Biochemist: The target is an MD-2-related lipid-recognition domain-containing protein from Scolytinae: MYVNTIANCKDFENSPLNWSQITFDRDPITKDFSFNIELTVHKEVSKKFGIEFNIWKCENEGSLDSCEYFLKEQKNFKICSYLLDKNQFWSVFTKAFVPPLVCPIKTGVYKAMKIPFQSSYIRFLPIQQPVIRGRLIGWDDTVKISCVDIEIVFSTEKRG

The starting design is a 63-residue minibinder: DEMRRFSLRLARQYASIAKRYPPGSEDSEAPLVWMQIFAFLAYYDDQGRAQALIDRLEREARS

The two are predicted to dock like this:
């Protein structure tokens, strides 16, 4: 497994909620993966903050031509209440940020280190294709304030 | 609503997978996480309904 690309979407390289750095590490001993994230917030994000994401399964790297949706246009505009929970599956992600992400999200730089990504969990997904592509869109009410793409390549044999 | 039905189907399937392992085992962790993810995807606009589904499916998995 490797991350082929992590990039801001076209026209979002300088977005109001900016993914200024994303790195992807592998522990040399456990072989577990983790993310390191830097978010730069240039303009306060209101309590009407929302996320939208798509996940595609693809035959080939670097192109959407061989892709089909696994999850299409999954929107959540109640994300601010999700940020505050400490005991949910997403809490390992949200609690990693310093300073904490809370709505309204004030301007500044937010860093999260060693957010766990357990690649073994992917074997439970009903996806046979070797490439998974994701797009995460941030919204403040009706305005797109962020967009990031990630492409992950797995072996040609699906584990599980 | 096609995606909601898809997500609900997957949540129930993962609850069934998790039931195949002893309660609290490491092997049940991944299926339980996926169950929760798809429950919240199905009811993204109603966190209470998502949590109620999770609680019911977990009870059924323990019985």
């Amino acid at each position: 497994m490797y991350v082929n690309t992590i990039a801001n979407c076209k026209d979002f390289e300088n977005s109001p909620l900016n993914w200024s750095q994303i790195t992807f590490d592998r522990d040399p001993i456990t072989k577990d993966f983790s993310f390191n994230i830097e978010l730069t917030v240039h303009k306060e994000v209101s309590k009407k903050f929302g996320i939208e994401f798509n996940i595609w399964k693809c035959e080939n790297e670097g192109s959407l031509d061989s892709c089909e949706y696994f999850l299409k246009e999954q929107k959540n505009f109640k994300i601010c209440s999700y940020l505050l929970d400490k005991n949910q599956f997403w809490s390992v992600f949200t609690k990693a940020f310093v300073p904490p992400l809370v709505c309204p999200i004030k301007t500044g730089v937010y860093k999260a280190m060693k957010i766990p990504f357990q690649s073994s969990y992917i074997r439970f997904l009903p996806i046979q294709q070797p490439v998974i592509r994701g797009r995460l869109i941030g919204w403040d009410d009706t305005v797109k304030i962020s967009c990031v793409d990630i492409e992950i390549v797995f072996s040609t044999e699906k584990r599980g | 609503d096609e995606m909601r039905r898809f997500s609900l189907r997957l949540a129930r399937q993962y609850a069934s997978i998790a039931k195949r392992y002893p309660p609290g085992s490491e092997d049940s962790e991944a299926p339980l996480v996926w169950m929760q993810i798809f429950a919240f995807l199905a009811y993204y606009d109603d966190q209470g309904r998502a949590q109620a589904l999770i609680d019911r499916l977990e009870r059924e998995a323990r019985s």

Where do they meet?

Structural biologist: On a largely aromatic surface. The binder's first helix lies against the target's F70, L71 and F124. Its second runs across the target's Y121, F124, F89, Y82 and F53, and the following loop meets the target's K75, N76 and K78. All structures and outcomes here are computed rather than measured, with changes in binding reflecting how a structure prediction model rates each variant's interface.

Biochemist: What does Q to R at position 36 of the binder do?

Structural biologist: The variant ranks lower. In the second helix, Q36 packs against the target's F89. With the longer, charged arginine, the complex cannot be placed reliably, so the cause is unclear.

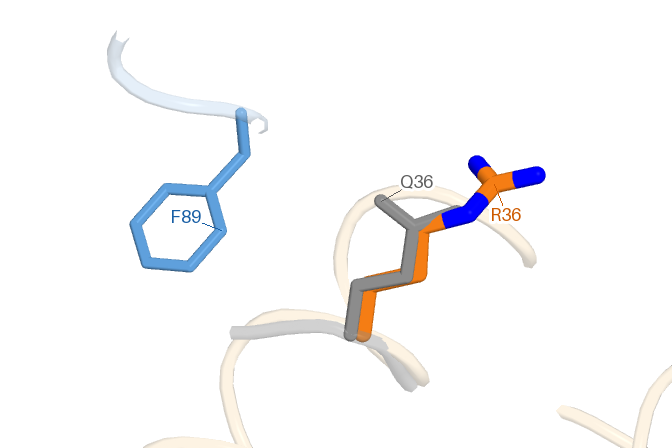
Q to R at position 36 beside F89, with the old side chain gray, the new one orange and target residues blue. Throughout, dashed lines are the polar contacts of just the one model drawn; the description keeps to bonds found in a majority of the models.

Biochemist: And next door, I to M at position 37?

Structural biologist: It is predicted to bind worse. I37 also rests on the target's F89, and methionine yields no trustworthy arrangement. A rigid, branched side chain may suit that ring better. The starting design remains the incumbent.

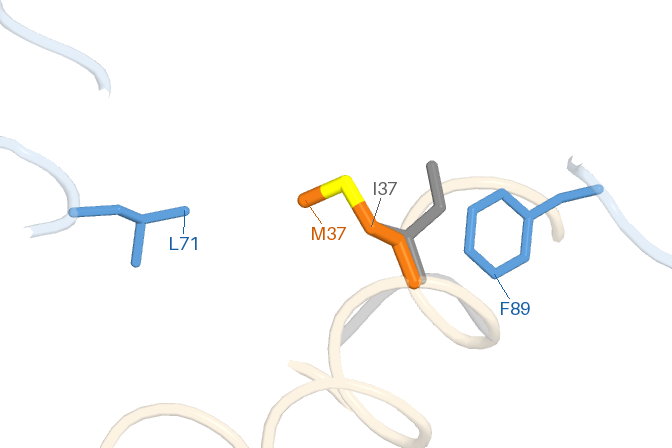
I to M at position 37, with the target's L71 and F89.

Biochemist: How about L to F at position 10 with D to E at position 45?

Structural biologist: The modelled interaction gets stronger, and both edits are kept. In the first helix, L10 only grazes the target's F70 and P126, whereas phenylalanine packs against both. In the loop, D45's backbone hydrogen bond to the target's K78 gives way to a faint touch. The aromatic packing looks helpful, but neither edit can be credited alone.

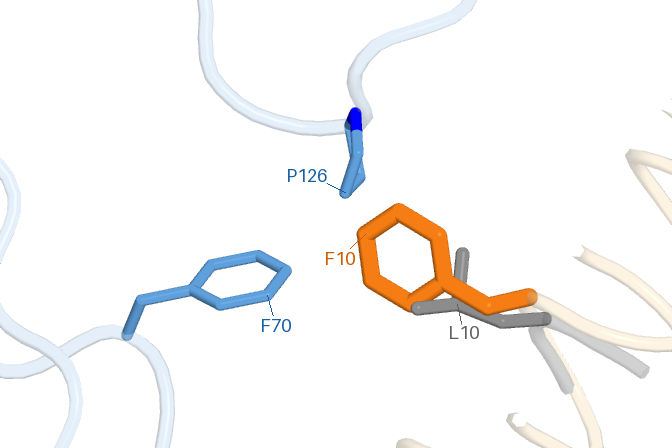
L to F at position 10, with the target's F70 and P126.

Biochemist: What about Y to A at position 44, in that loop?

Structural biologist: This ranks higher and becomes the incumbent. Tyrosine packs on the target's K75 and N76 and hydrogen-bonds to K75's backbone. Alanine gives up K75, keeps a backbone bond to the target's Y82 and adds one to N76. The binder's E45 now settles against the target's N76, F77 and K78, so removing the ring probably lets the loop sit closer.

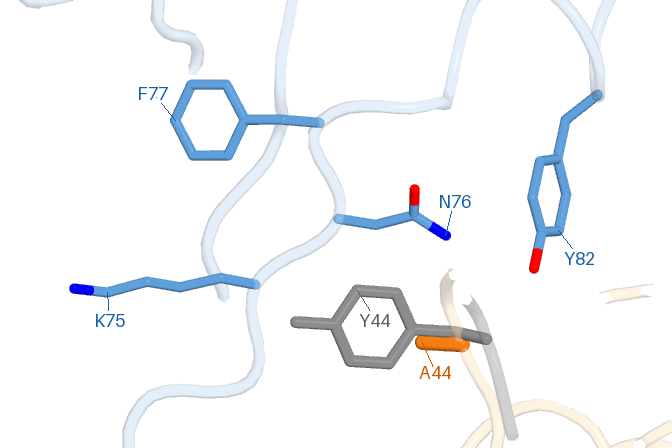
Y to A at position 44, with the target's K75, N76, F77 and Y82.

Biochemist: Does E to R at position 26 change anything?

Structural biologist: Predicted binding gets worse. Glutamate, in the second helix, lies against the target's S120; arginine instead forms a salt bridge with the target's D32. Meanwhile the binder's F40 loses the target's Y82, and its Q47 loses a hydrogen bond to S81. The new bridge may come at the expense of the fit elsewhere.

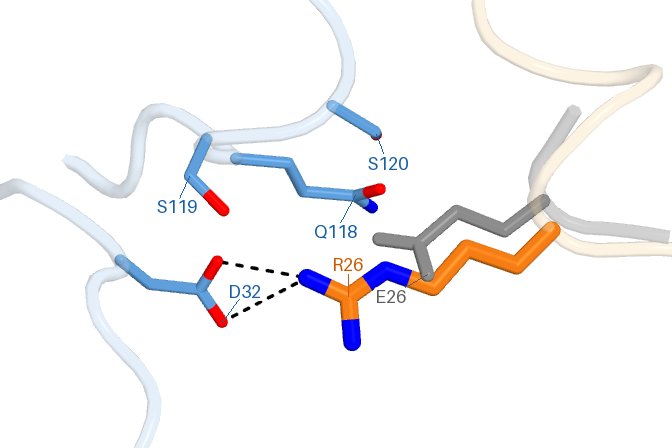
E to R at position 26, with the target's D32, Q118, S119 and S120.

Biochemist: And E to R at position 26 together with R to E at position 56?

Structural biologist: That variant ranks far lower than the incumbent. The same bridge replaces the S120 contact, and although the second helix gains contacts, the first loses packing on the target's L71, F70 and P126. Position 56, in the third helix, has no steady target contact with either residue, so its apparent extra cost has no direct explanation.

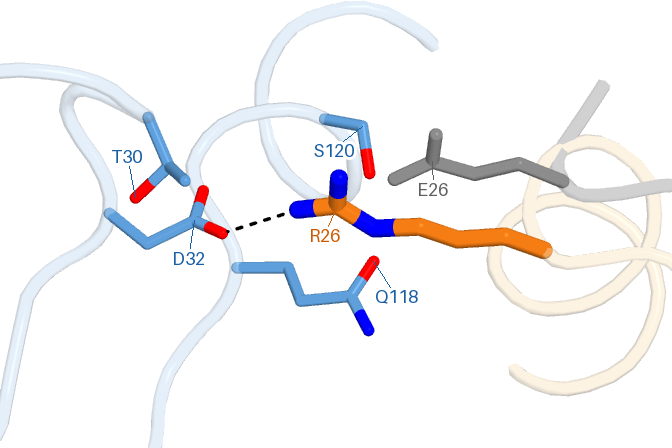
E to R at position 26, with the target's T30, D32, Q118 and S120.

Biochemist: What happens with S to I at position 7?

Structural biologist: It is predicted to bind better and is carried forward. Serine makes no lasting contact from the first helix, while isoleucine reaches the target's L71. The binder's F6 and L41 let go of L71, and its M3 picks up the target's K72. A branched hydrocarbon plausibly covers that leucine as a small polar group cannot.

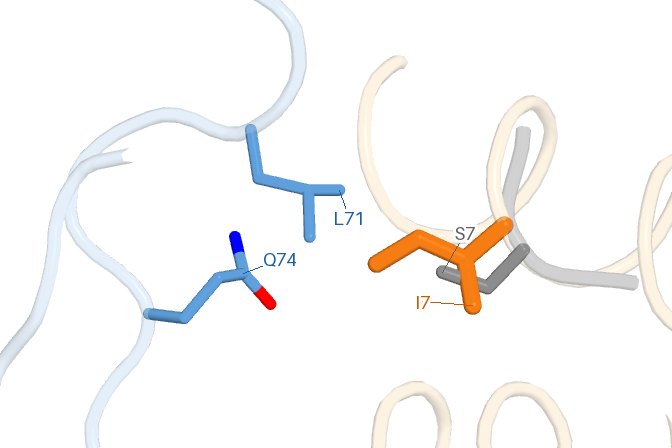
S to I at position 7, with the target's L71 and Q74.

Biochemist: And L to F at position 41, in the second helix?

Structural biologist: The modelled interaction gets much weaker. Leucine packs on the target's F53, and phenylalanine touches both F53 and L71. The added contact does not explain the drop; perhaps the ring is too bulky here.

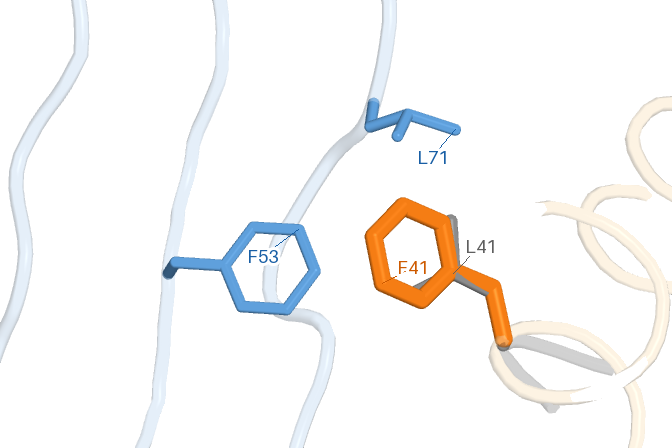
L to F at position 41, with the target's F53 and L71.

Biochemist: How does Q to D at position 47 fare?

Structural biologist: It ranks lower. From the third helix, glutamine lies against the target's Y82, which the shorter, charged aspartate hardly reaches. The binder's A44 also loses its packing on the target's N76 and its backbone bond to Y82, suggesting that Q47 helps seat the loop.

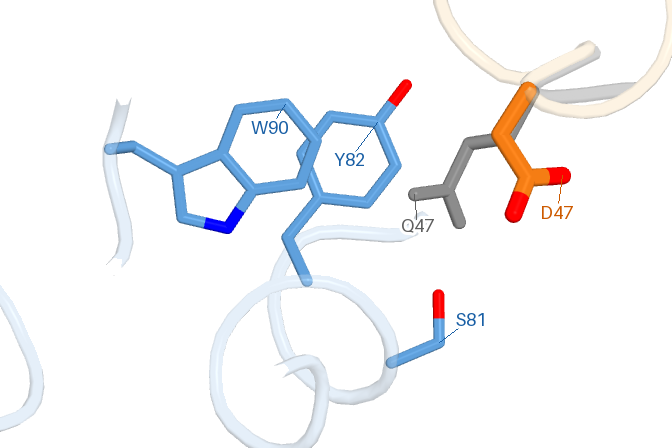
Q to D at position 47, with the target's S81, Y82 and W90.

Biochemist: What of L to M at position 41 with E to K at position 45?

Structural biologist: The pair is predicted to bind far worse. L41 sits on the target's F53, and E45 lies along its N76, F77 and K78, hydrogen-bonding to F77's backbone. The variant has no dependable pose. Lysine might be repelled by the target's K78, but the two edits cannot be separated.

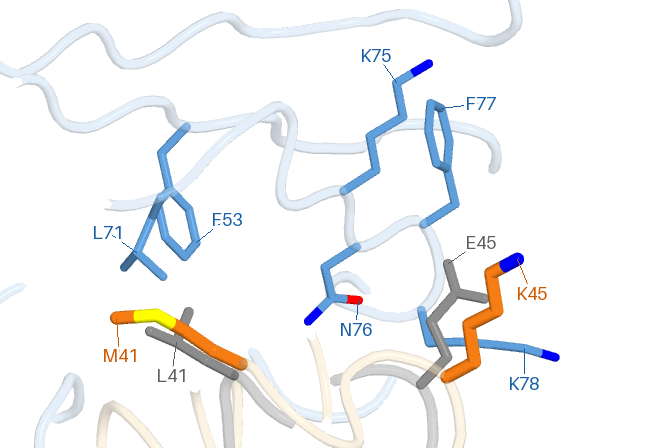
L to M at position 41 and E to K at position 45, with the target's F53, L71, K75, N76, F77 and K78.

Biochemist: And Q to F at position 47?

Structural biologist: The ranking falls sharply. Phenylalanine keeps glutamine's contact with the target's Y82 and adds Q88 and W90, but the binder's M3, D27 and E45 lose packing on the target's L71, F124 and N76, respectively. Accommodating the ring may nudge the whole binder out of place.

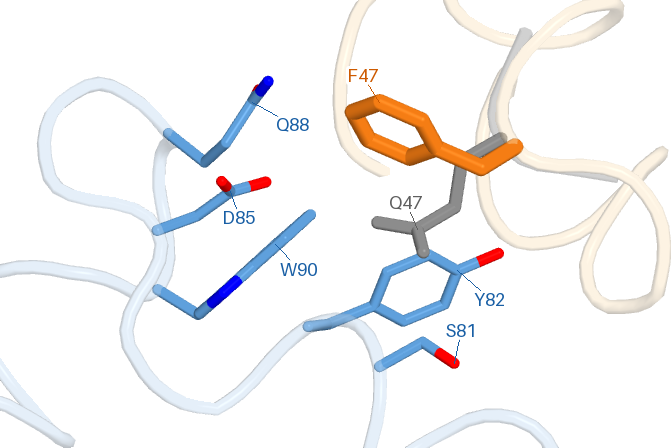
Q to F at position 47, with the target's S81, Y82, D85, Q88 and W90.

Biochemist: What does I to V at position 7 do?

Structural biologist: The modelled interaction weakens. One carbon shorter, valine only brushes the target's L71, where isoleucine packs. As with serine, reach seems to matter.

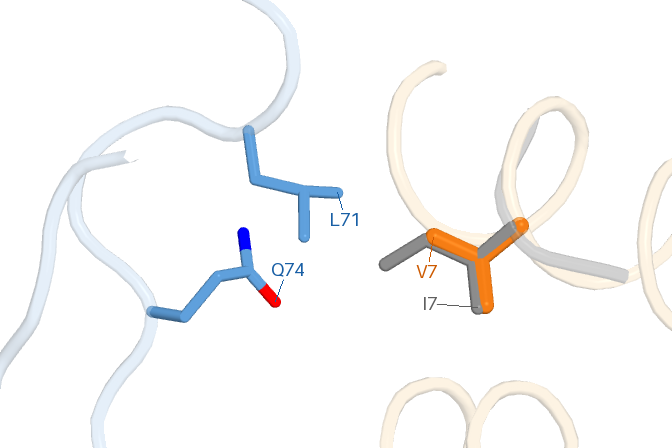
I to V at position 7, with the target's L71 and Q74.

Biochemist: And E to Q at position 26?

Structural biologist: It ranks about level, so the incumbent stays. Both residues now just skim the target's Q118 and S120, and the negative charge appears dispensable.

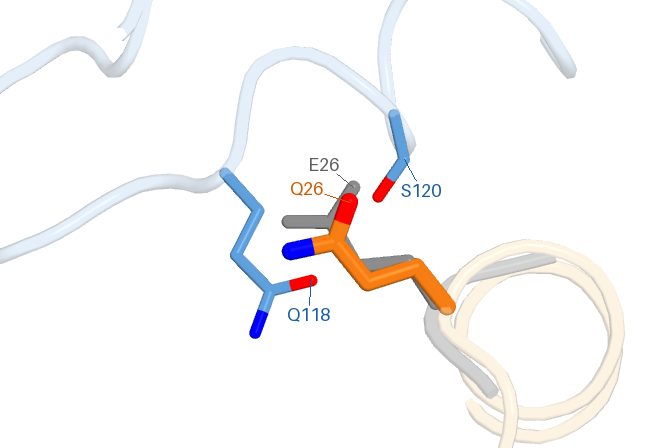
E to Q at position 26, with the target's Q118 and S120.

Biochemist: How about Y to L at position 43?

Structural biologist: Predicted binding is much worse. This loop tyrosine scarcely meets the target's Y82, yet leucine leaves the complex without a reliable pose. The contacts do not account for that; tyrosine may support the binder's own shape.

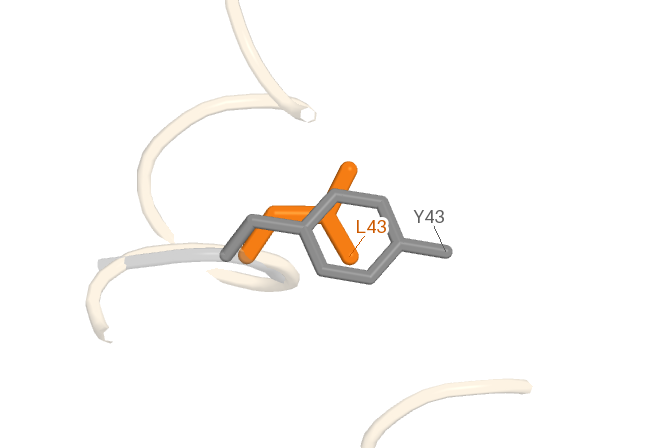
Y to L at position 43, with the variant laid onto the earlier design's pose and no target residue close enough to draw.

Biochemist: And V to S at position 33, in the second helix?

Structural biologist: This ranks far lower. Valine packs on the target's Y121; serine keeps contact and adds a hydrogen bond. However, the binder's D27, Q36 and F40 lose the target's F124, F89 and Y82, respectively. Valine's nonpolar bulk probably seats the helix better than that bond does.

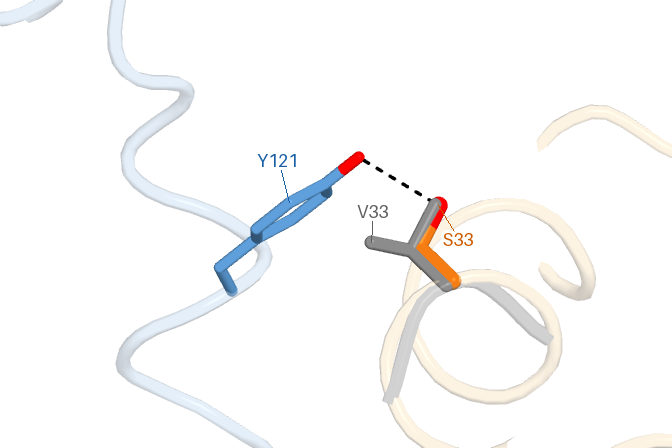
V to S at position 33, with the target's Y121.

Biochemist: What about F to K at position 40?

Structural biologist: The modelled interaction becomes far weaker. From the second helix, phenylalanine nestles among the target's Y82, Q88, F89 and W90. With lysine the binder shifts, and the new side chain only glances off the target's L71. That aromatic cluster likely has little room for a charge.

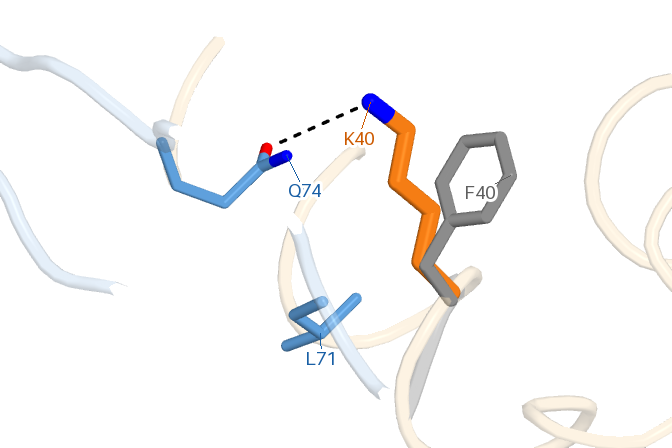
F to K at position 40, with the old binder laid onto the new pose and the target's L71 and Q74 drawn.

Biochemist: And F to L at position 10 with E to D at position 45?

Structural biologist: The ranking is essentially unchanged, and the incumbent stands. Leucine keeps the target's F70 but loses P126, while aspartate gives up the target's N76 and F77 and barely meets K78. This undoes the earlier paired edit, so its advantage seems to fade once A44 and I7 are present.

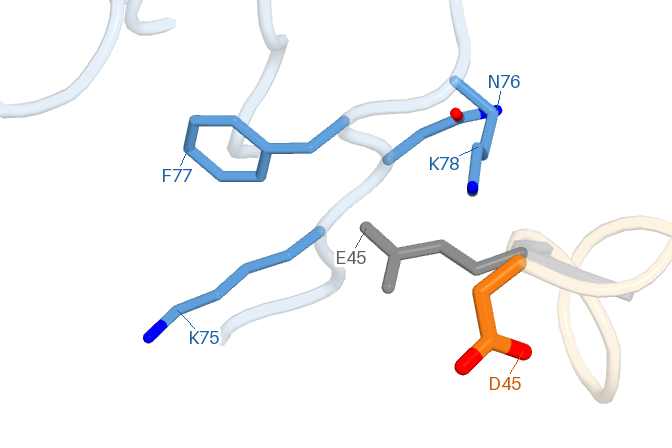
E to D at position 45, with the target's K75, N76, F77 and K78.

Biochemist: Which design comes out best overall?

Structural biologist: The one carrying I7, F10, A44 and E45, which ranks far higher than the start and has a confidently predicted interface: DEMRRFILRFARQYASIAKRYPPGSEDSEAPLVWMQIFAFLAYAEDQGRAQALIDRLEREARS

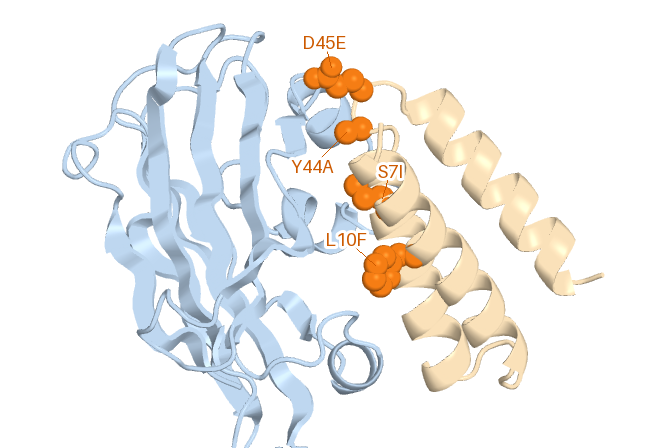
The final complex, with the target pale blue, the binder pale orange and side chains that differ from the start as orange spheres.

Biochemist: So what does this target want from a binder?

Structural biologist: The predictions favor well-fitted nonpolar side chains: phenylalanine at binder position 40 against the target's Y82, F89 and W90, valine at 33 on Y121, isoleucine at 37 on F89, leucine at 41 on F53, and isoleucine at 7 to reach L71. They also favor small alanine at 44, tyrosine at 43, and glutamine at 36 and 47.

The binder's Y14 and W34 hydrogen-bond to the target's backbone at F124 and Y121 and pack nearby, though neither is varied. Position 26 tolerates glutamate or glutamine, and positions 10 and 45 accept either the original or the new pair.

The predictions argue against serine at 33, lysine at 40, aspartate at 47, arginine at 26 or 36, and phenylalanine at 41 or 47. An added contact seems to help only when the rest of the interface stays seated.